User: The target is a response regulator from an Anaerolineae bacterium, possibly a single domain of it: MIRRILIVDDDPDILLLLTRSLTLVGPDYQLEVCQSGTEALTLGQIRPFDLVISDYSMDDLNGLQLASKLKERQPELKVILMSGNGYAGLAQKTAEAGLNGFISKPFKLAKVFETVRAVLEA

The starting minibinder has 93 residues: MSPAERRAYEAFRALGMTPEAAYRDYRFAKLLVKNYFPDYSPERVEALVAEAARRDDREARRLGLDEEEKRSPRYIDRIAYDFVEDLAREAEQ

Predicted structure:
Amino acid sequence: MIRRILIVDDDPDILLLLTRSLTLVGPDYQLEVCQSGTEALTLGQIRPFDLVISDYSMDDLNGLQLASKLKERQPELKVILMSGNGYAGLAQKTAEAGLNGFISKPFKLAKVFETVRAVLEA
Amino acid sequence: MSPAERRAYEAFRALGMTPEAAYRDYRFAKLLVKNYFPDYSPERVEALVAEAARRDDREARRLGLDEEEKRSPRYIDRIAYDFVEDLAREAEQ
């Protein structure tokens, strides 16, 4: 079964880096990307995903708000948050929200691959 | 395009790619280096990107890859990825 992953980040360079990297290594994933939380929410209302990888710091809808709204329709959705901001306690907030992983920016791609695989296989 | 950027781009062109493919692969390699080493100067970033392209050429010769294989985005991205991972491990020591 091919896993469907949505990648959400307002930085198009991060989207390019992650999509080419995830296509390069690991299992075949079906990857979709978008640059805003509102667009991601719309996509999540149209179709299910196995995993959402979302930046936290987005102007319209932050990653925690996005995850909460997506899980209203899809309670078993797996979510990984990414952040390069120095927000104190964000990793803890991620865990308290019941989300499945957290990745600090900048990141090594091996850590991203390990986290994605572990989350999807759990 | 700065002189360092031109040299790095030309290193990908030397692999026998079309201009468009060379720029696409140069850009991905540059994003890799910048992501792993965000504090490196632009000039140092470009030098490392050029080295990734040269490593690609040496590795393709060692493996005996045909022209189609060595120009595939999958192979080129893998070599750039492996190069940057090696650099990151060295930096941790």
């Amino acid at each position: 079964m091919i896993r469907r992953i949505l990648i959400v980040d307002d930085d198009p360079d991060i989207l390019l880096l992650l999509t080419r990297s995830l296509t390069l290594v690991g299992p075949d994933y079906q990857l979709e990307v978008c640059q805003s939380g509102t667009e991601a929410l719309t996509l999540g209302q149209i179709r299910p995903f196995d995993l959402v990888i979302s930046d936290y710091s987005m102007d319209d809808l932050n990653g925690l708000q996005l995850a909460s709204k997506l899980k209203e329709r899809q309670p078993e959705l797996k979510v990984i948050l990414m952040s390069g901001n120095g927000y104190a306690g964000l990793a803890q907030k991620t865990a308290e929200a019941g989300l499945n992983g957290f990745i600090s920016k900048p990141f090594k791609l091996a850590k991203v691959f390990e986290t994605v695989r572990a989350v999807l296989e759990a | 395009m700065s002189p360092a950027e031109r040299r790095a781009y030309e290193a990908f062109r030397a692999l026998g790619m079309t201009p468009e493919a060379a720029y696409r692969d140069y850009r991905f390699a540059k994003l890799l280096v910048k992501n792993y080493f965000p504090d490196y100067s632009p000039e140092r970033v470009e030098a490392l990107v050029a080295e990734a392209a040269r490593r690609d050429d040496r590795e393709a010769r060692r493996l005996g890859l045909d022209e189609e294989e060595k120009r595939s985005p999958r192979y080129i991205d893998r070599i750039a990825y492996d190069f940057v991972e090696d650099l990151a491990r060295e930096a941790e020591q």

Where do they meet?

Advisor: Binder helices 2 and 5 cover a largely hydrophobic target patch of L16, L17, L24, F107, L109 and F113, with charged D13, R20 and K108 alongside. All structures and outcomes here are computed predictions, untested by experiment.

User: Is binding preserved in the Y81->F variant?

Advisor: Preserved and greatly improved, in the prediction. Binder Y81, on helix 5, touches target L109 and F113. Phenylalanine keeps F113 and trades L109 for target L24 and V25, while binder F28 and L31 gain contacts and Y36 loses a hydrogen bond. Without its hydroxyl, the ring probably suits these nonpolar neighbours better. This becomes the working design.

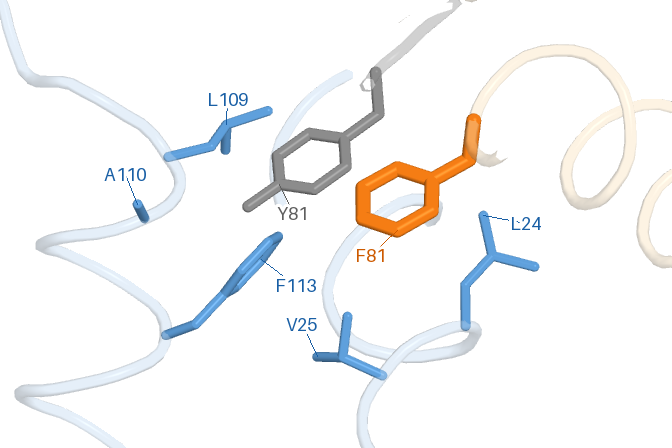
Y81->F near target L24, V25, L109 and F113, with the old side chain gray, the new one orange and target residues blue. Here and below, any dashes link polar atoms that lie close in one sampled model; only those that persist from model to model count as bonds in the text.

User: Does F28->Y with N35->Q compromise recognition of the target?

Advisor: Yes, predicted recognition is compromised. On binder helix 2, Y28 gains hydrogen bonds to target S21 but loses L16 and L24. The longer Q35 keeps a hydrogen bond to the target's F107 backbone but loses the one to L109. Either mutation could be responsible, and neither is kept.

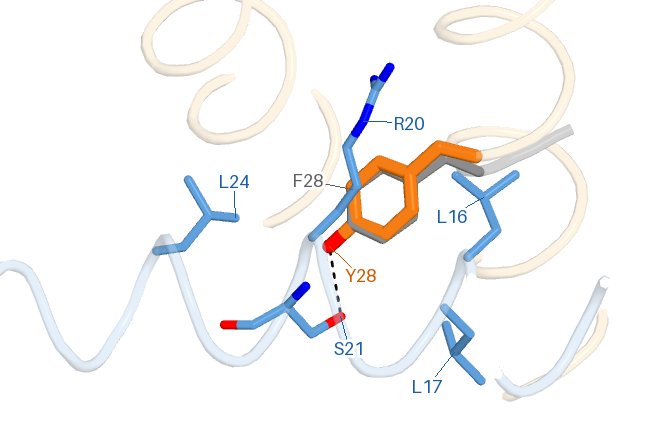
F28->Y beside target L16, L17, R20, S21 and L24.

User: Should I expect V49->A to leave binding intact, or change it?

Advisor: Expect a change, much for the worse. Binder position 49, on helix 3, has no lasting target contact with either residue, yet the pose shifts. Valine may support the binder's own fold, so it stays.

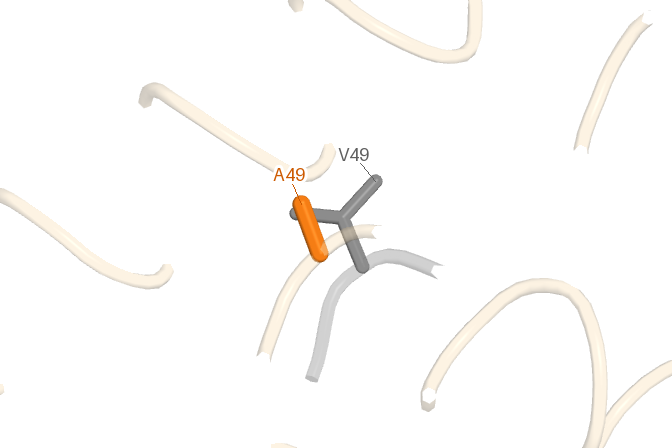
V49->A, with no target residue close enough to draw.

User: If we swap in D25->T and E67->P, does the binder hold on differently?

Advisor: Yes, it is predicted to hold on better. On binder helix 2, D25's salt bridge with target R20 becomes a hydrogen bond from threonine, and R27 gains contact with target L16. Position 67, on helix 4, stays off the interface. Both mutations carry forward, though their contributions can't be separated.

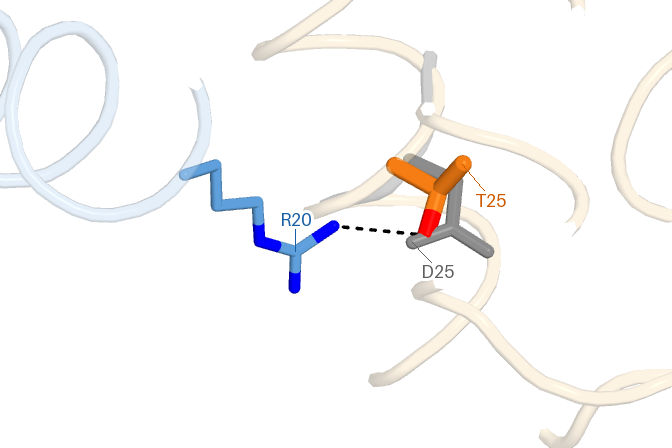
D25->T beside target R20.

User: Claim: the F28->I variant binds better than the working design. Agree or disagree?

Advisor: Disagree; predicted binding is far worse. Binder F28 lies against target L16, L17, R20, S21 and L24, whereas isoleucine yields no reliable placement of the binder. A smaller, branched side chain probably can't replace that broad ring, so F28 stays.

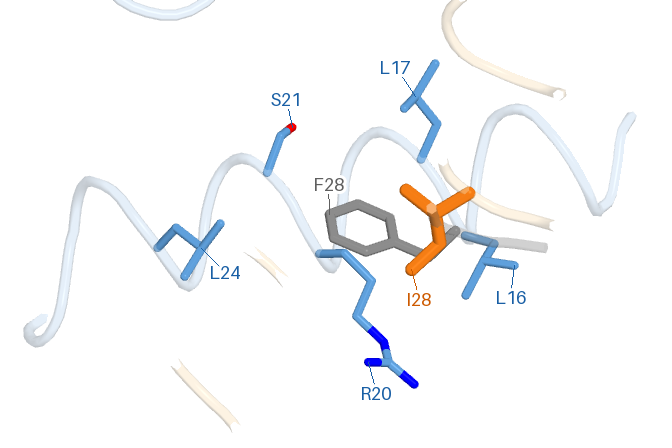
F28->I beside target L16, L17, R20, S21 and L24.

User: Is binding preserved with R74->L, D77->Q and R78->Y?

Advisor: No, it's sharply reduced in the prediction. On binder helix 5, neutral Q77 loses the salt bridge to target R20, Y78 loses the hydrogen bond to the target's L24 backbone, and L74 only grazes that leucine. Losing these polar anchors plausibly hurts, but no single mutation can be blamed. All are dropped.

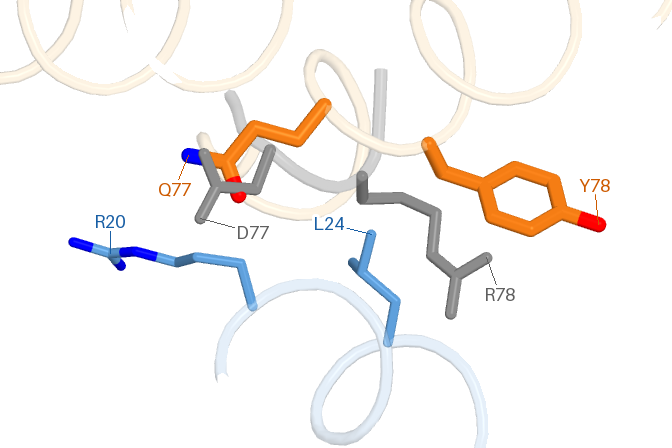
D77->Q and R78->Y near target R20 and L24.

User: Does L31->K compromise recognition?

Advisor: Yes, predicted recognition suffers badly. Binder L31, on helix 2, rests against target D13, L16 and L17. Lysine loses L16 and forms no salt bridge with D13, while binder N35 loses its hydrogen bond to target L109. A charge seems ill suited beside these leucines, so L31 remains.

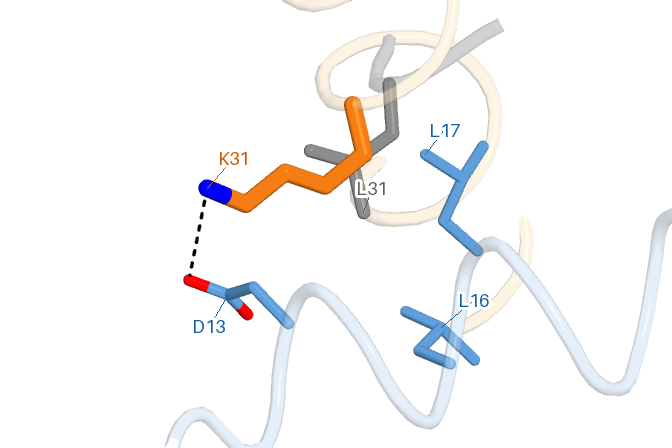
L31->K beside target D13, L16 and L17.

User: Should I expect R74->E with R78->I to leave binding intact?

Advisor: Expect it to change for the worse. Binder E74 gives up arginine's faint contact with target T23 and L24. I78 still touches that leucine, but its side chain can't hydrogen-bond to the backbone, which may explain part of the decline. Both arginines stay.

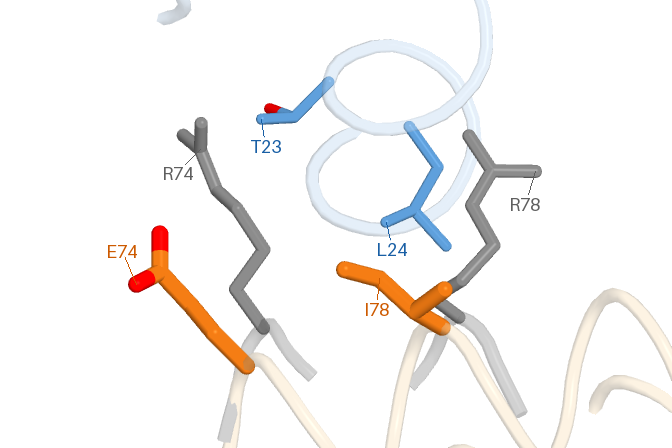
R78->I and R74->E near target T23 and L24.

User: With R78->W and F81->H swapped in, does the binder hold on differently?

Advisor: Yes, its predicted hold is far weaker. No dependable pose emerges, so the new contacts are unknown. Tryptophan may crowd target L24, and polar histidine may suit target V25 and F113 poorly. Neither is adopted.

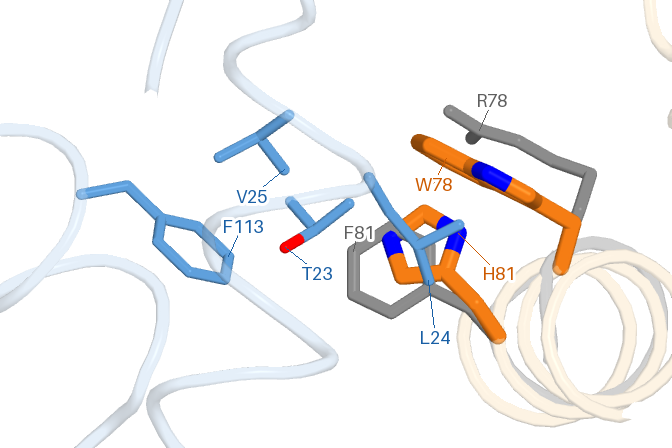
F81->H and R78->W laid onto the earlier design's pose, near target T23, L24, V25 and F113.

User: Claim: T25->N with R71->Q beats the working design. Agree?

Advisor: Disagree; it is predicted to bind worse. Binder N25 hydrogen-bonds to target R20 as threonine does, and position 71, on helix 4, has no stable target contact either way. The contacts don't explain the decline, and both mutations are dropped.

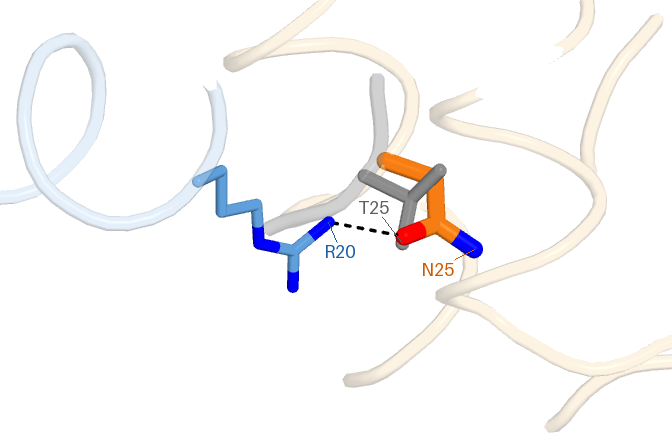
T25->N beside target R20.

User: Is binding preserved in the D56->A variant?

Advisor: Preserved and improved, according to the prediction. Binder position 56, on helix 3, is off the interface before and after, and binder L32 even loses contact with target L17. The gain may be indirect, since alanine favors helices more than aspartate does. A56 joins the working design.

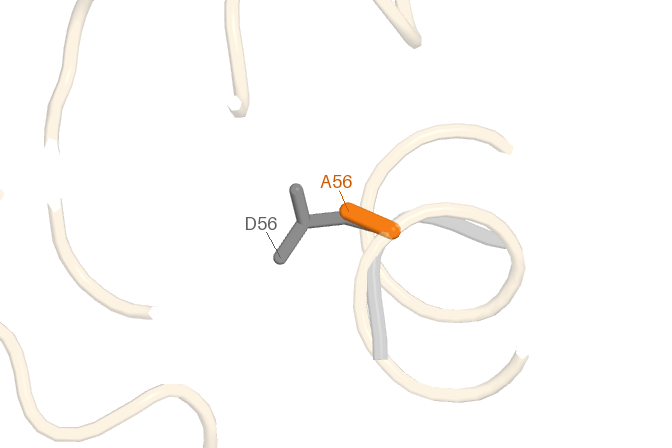
D56->A, with no target residue near enough to show.

User: Do R24->L, F28->Y and S72->N together compromise recognition?

Advisor: No, predicted recognition improves. On binder helix 2, leucine removes a positive charge close to target R20, probably easing repulsion. Y28 keeps target L16, L17 and R20, loses target L24 and hydrogen-bonds to S21. Loop residue N72 makes no lasting contact. All three carry forward with shared credit; tyrosine's earlier setback, alongside N35->Q, may have depended on context.

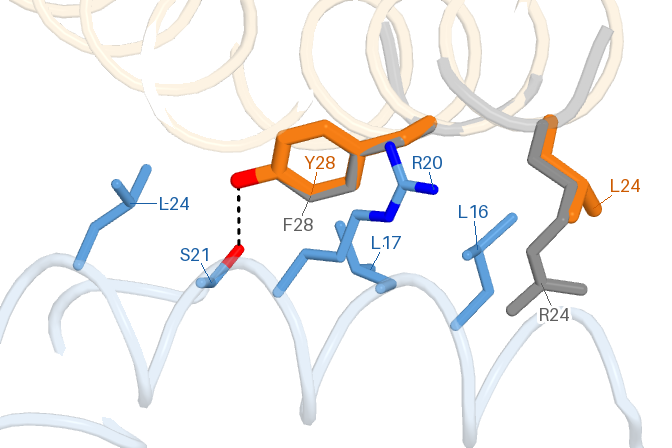
F28->Y and R24->L near target L16, L17, R20, S21 and L24.

User: Should I expect Y28->I with L32->R to change binding?

Advisor: Yes, expect it to be much worse. Binder I28 loses target L17 and S21. R32, replacing a helix 2 leucine that only brushes the target, hydrogen-bonds to target S21 and the R20 backbone, but the pose shifts and binder T25, R27 and L31 lose contacts. The new bonds apparently can't compensate, and both mutations are dropped.

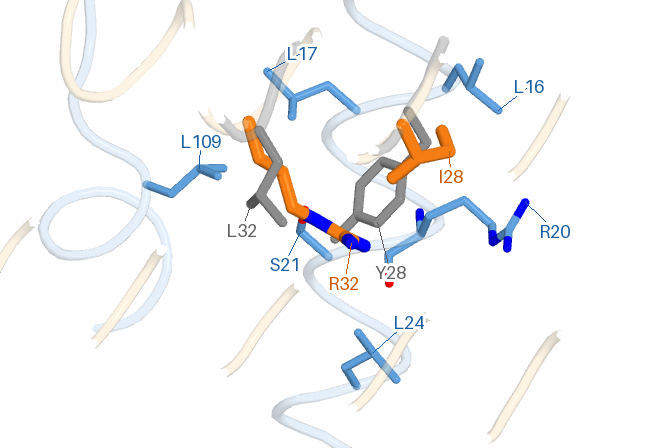
Y28->I and L32->R near target L16, L17, R20, S21 and L109.

User: If we swap in L24->V on the binder, does it hold on differently?

Advisor: Not really; the predicted hold is about the same. Leucine skims target L16 and R20, while valine settles against L16 as binder R27 loses that contact. This position seems to tolerate either nonpolar side chain. Leucine stays.

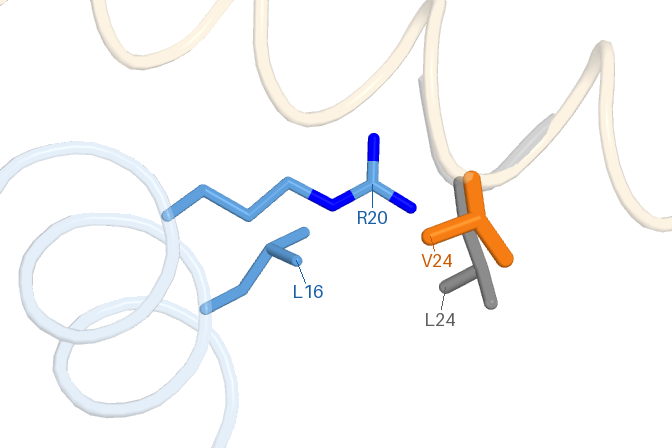
Binder L24->V near target L16 and R20.

User: Claim: L31->S improves on the working design. Agree?

Advisor: Disagree; predicted binding is worse. Binder S31 retains target L17 but loses D13 and L16, and binder N35 loses its grip on target L109. As with lysine, removing leucine's nonpolar bulk seems to unsettle its neighbour. L31 is kept.

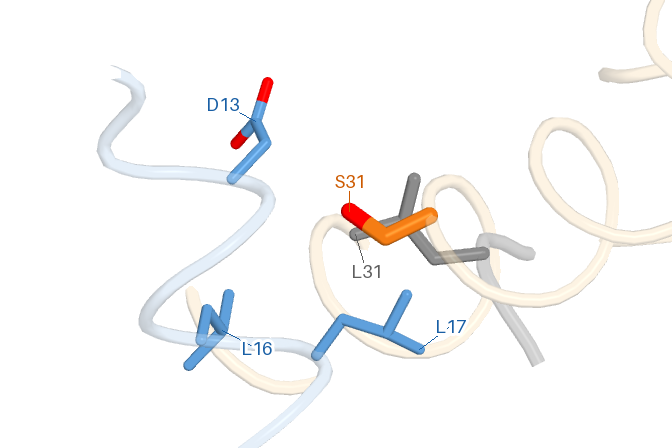
L31->S beside target D13, L16 and L17.

User: Is binding preserved with Y28->K, D77->G and F81->L?

Advisor: No, it's greatly reduced in the prediction, with no trustworthy pose. The binder gives up both rings that cover the hydrophobic patch, plus the aspartate that pairs with target R20. Any of these could matter, and none of the mutations is kept.

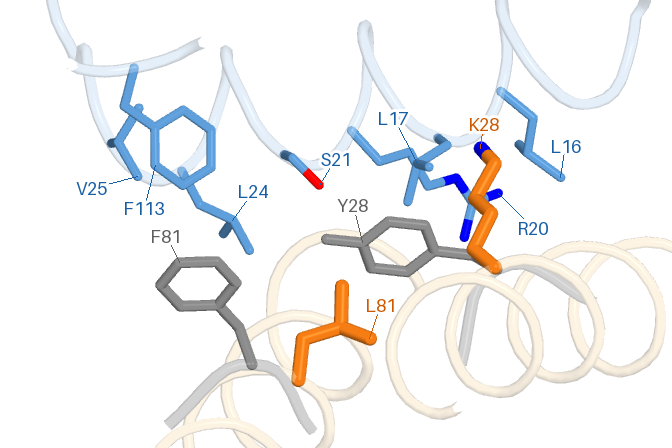
Y28->K and F81->L laid onto the earlier design's pose, near target L16, L17, R20, L24, V25 and F113.

User: Does Y28->W compromise recognition?

Advisor: No, predicted recognition is essentially unaffected. Binder W28 keeps target L16, L17 and R20, still hydrogen-bonds to S21 and also reaches target L24. A larger ring evidently fits without a clear benefit, so tyrosine stays.

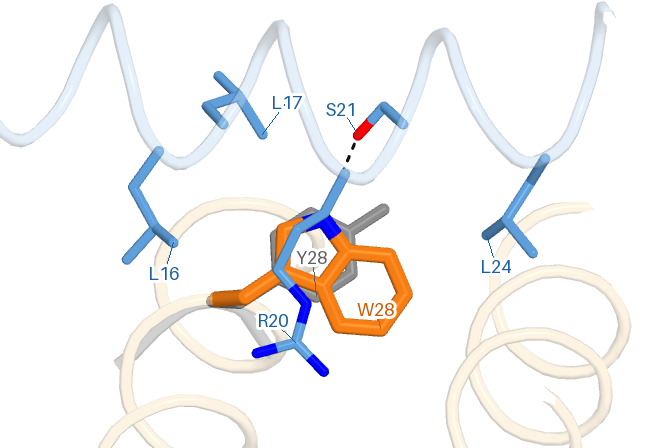
Y28->W beside target L16, L17, R20, S21 and L24.

User: Which design is best overall?

Advisor: The one carrying R24->L, D25->T, F28->Y, D56->A, E67->P, S72->N and Y81->F. It is predicted to bind far better than the start, with a confidently modelled interface: MSPAERRAYEAFRALGMTPEAAYLTYRYAKLLVKNYFPDYSPERVEALVAEAARRADREARRLGLDPEEKRNPRYIDRIAFDFVEDLAREAEQ

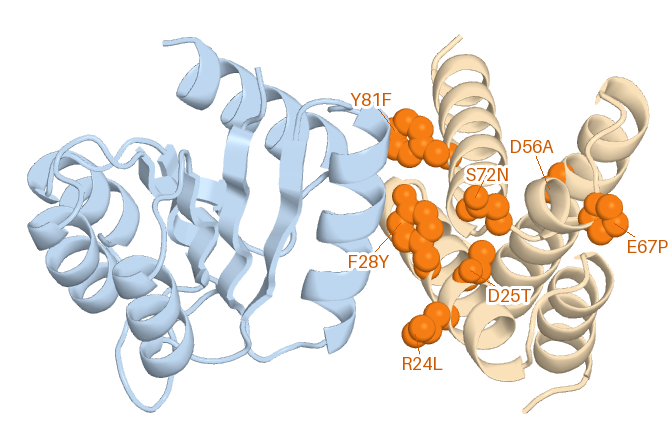
The final complex, with the target pale blue, the binder pale orange and side chains that differ from the start as orange spheres.

User: What does this target want from a binder?

Advisor: The predictions favor an aromatic ring at binder position 28, over target L16, L17 and R20, with tyrosine or tryptophan also bonding to S21. They favor leucine at 31, against target L16 and L17, and phenylalanine at 81, against target L24, V25 and F113.

Polar contacts frame that core: binder D77 and T25 engage target R20, R27 pairs with target D13, N35 bonds to the target backbone at F107 and L109, and R78 to that at L24. Their individual worth is less certain, since none is mutated alone. Leucine or valine serves at binder position 24, and A56 is favored away from the interface.

The predictions argue against isoleucine at 28, lysine or serine at 31, shrinking binder V49 and stripping helix 5 of its polar anchors, and they suggest avoiding positive charge beside target R20.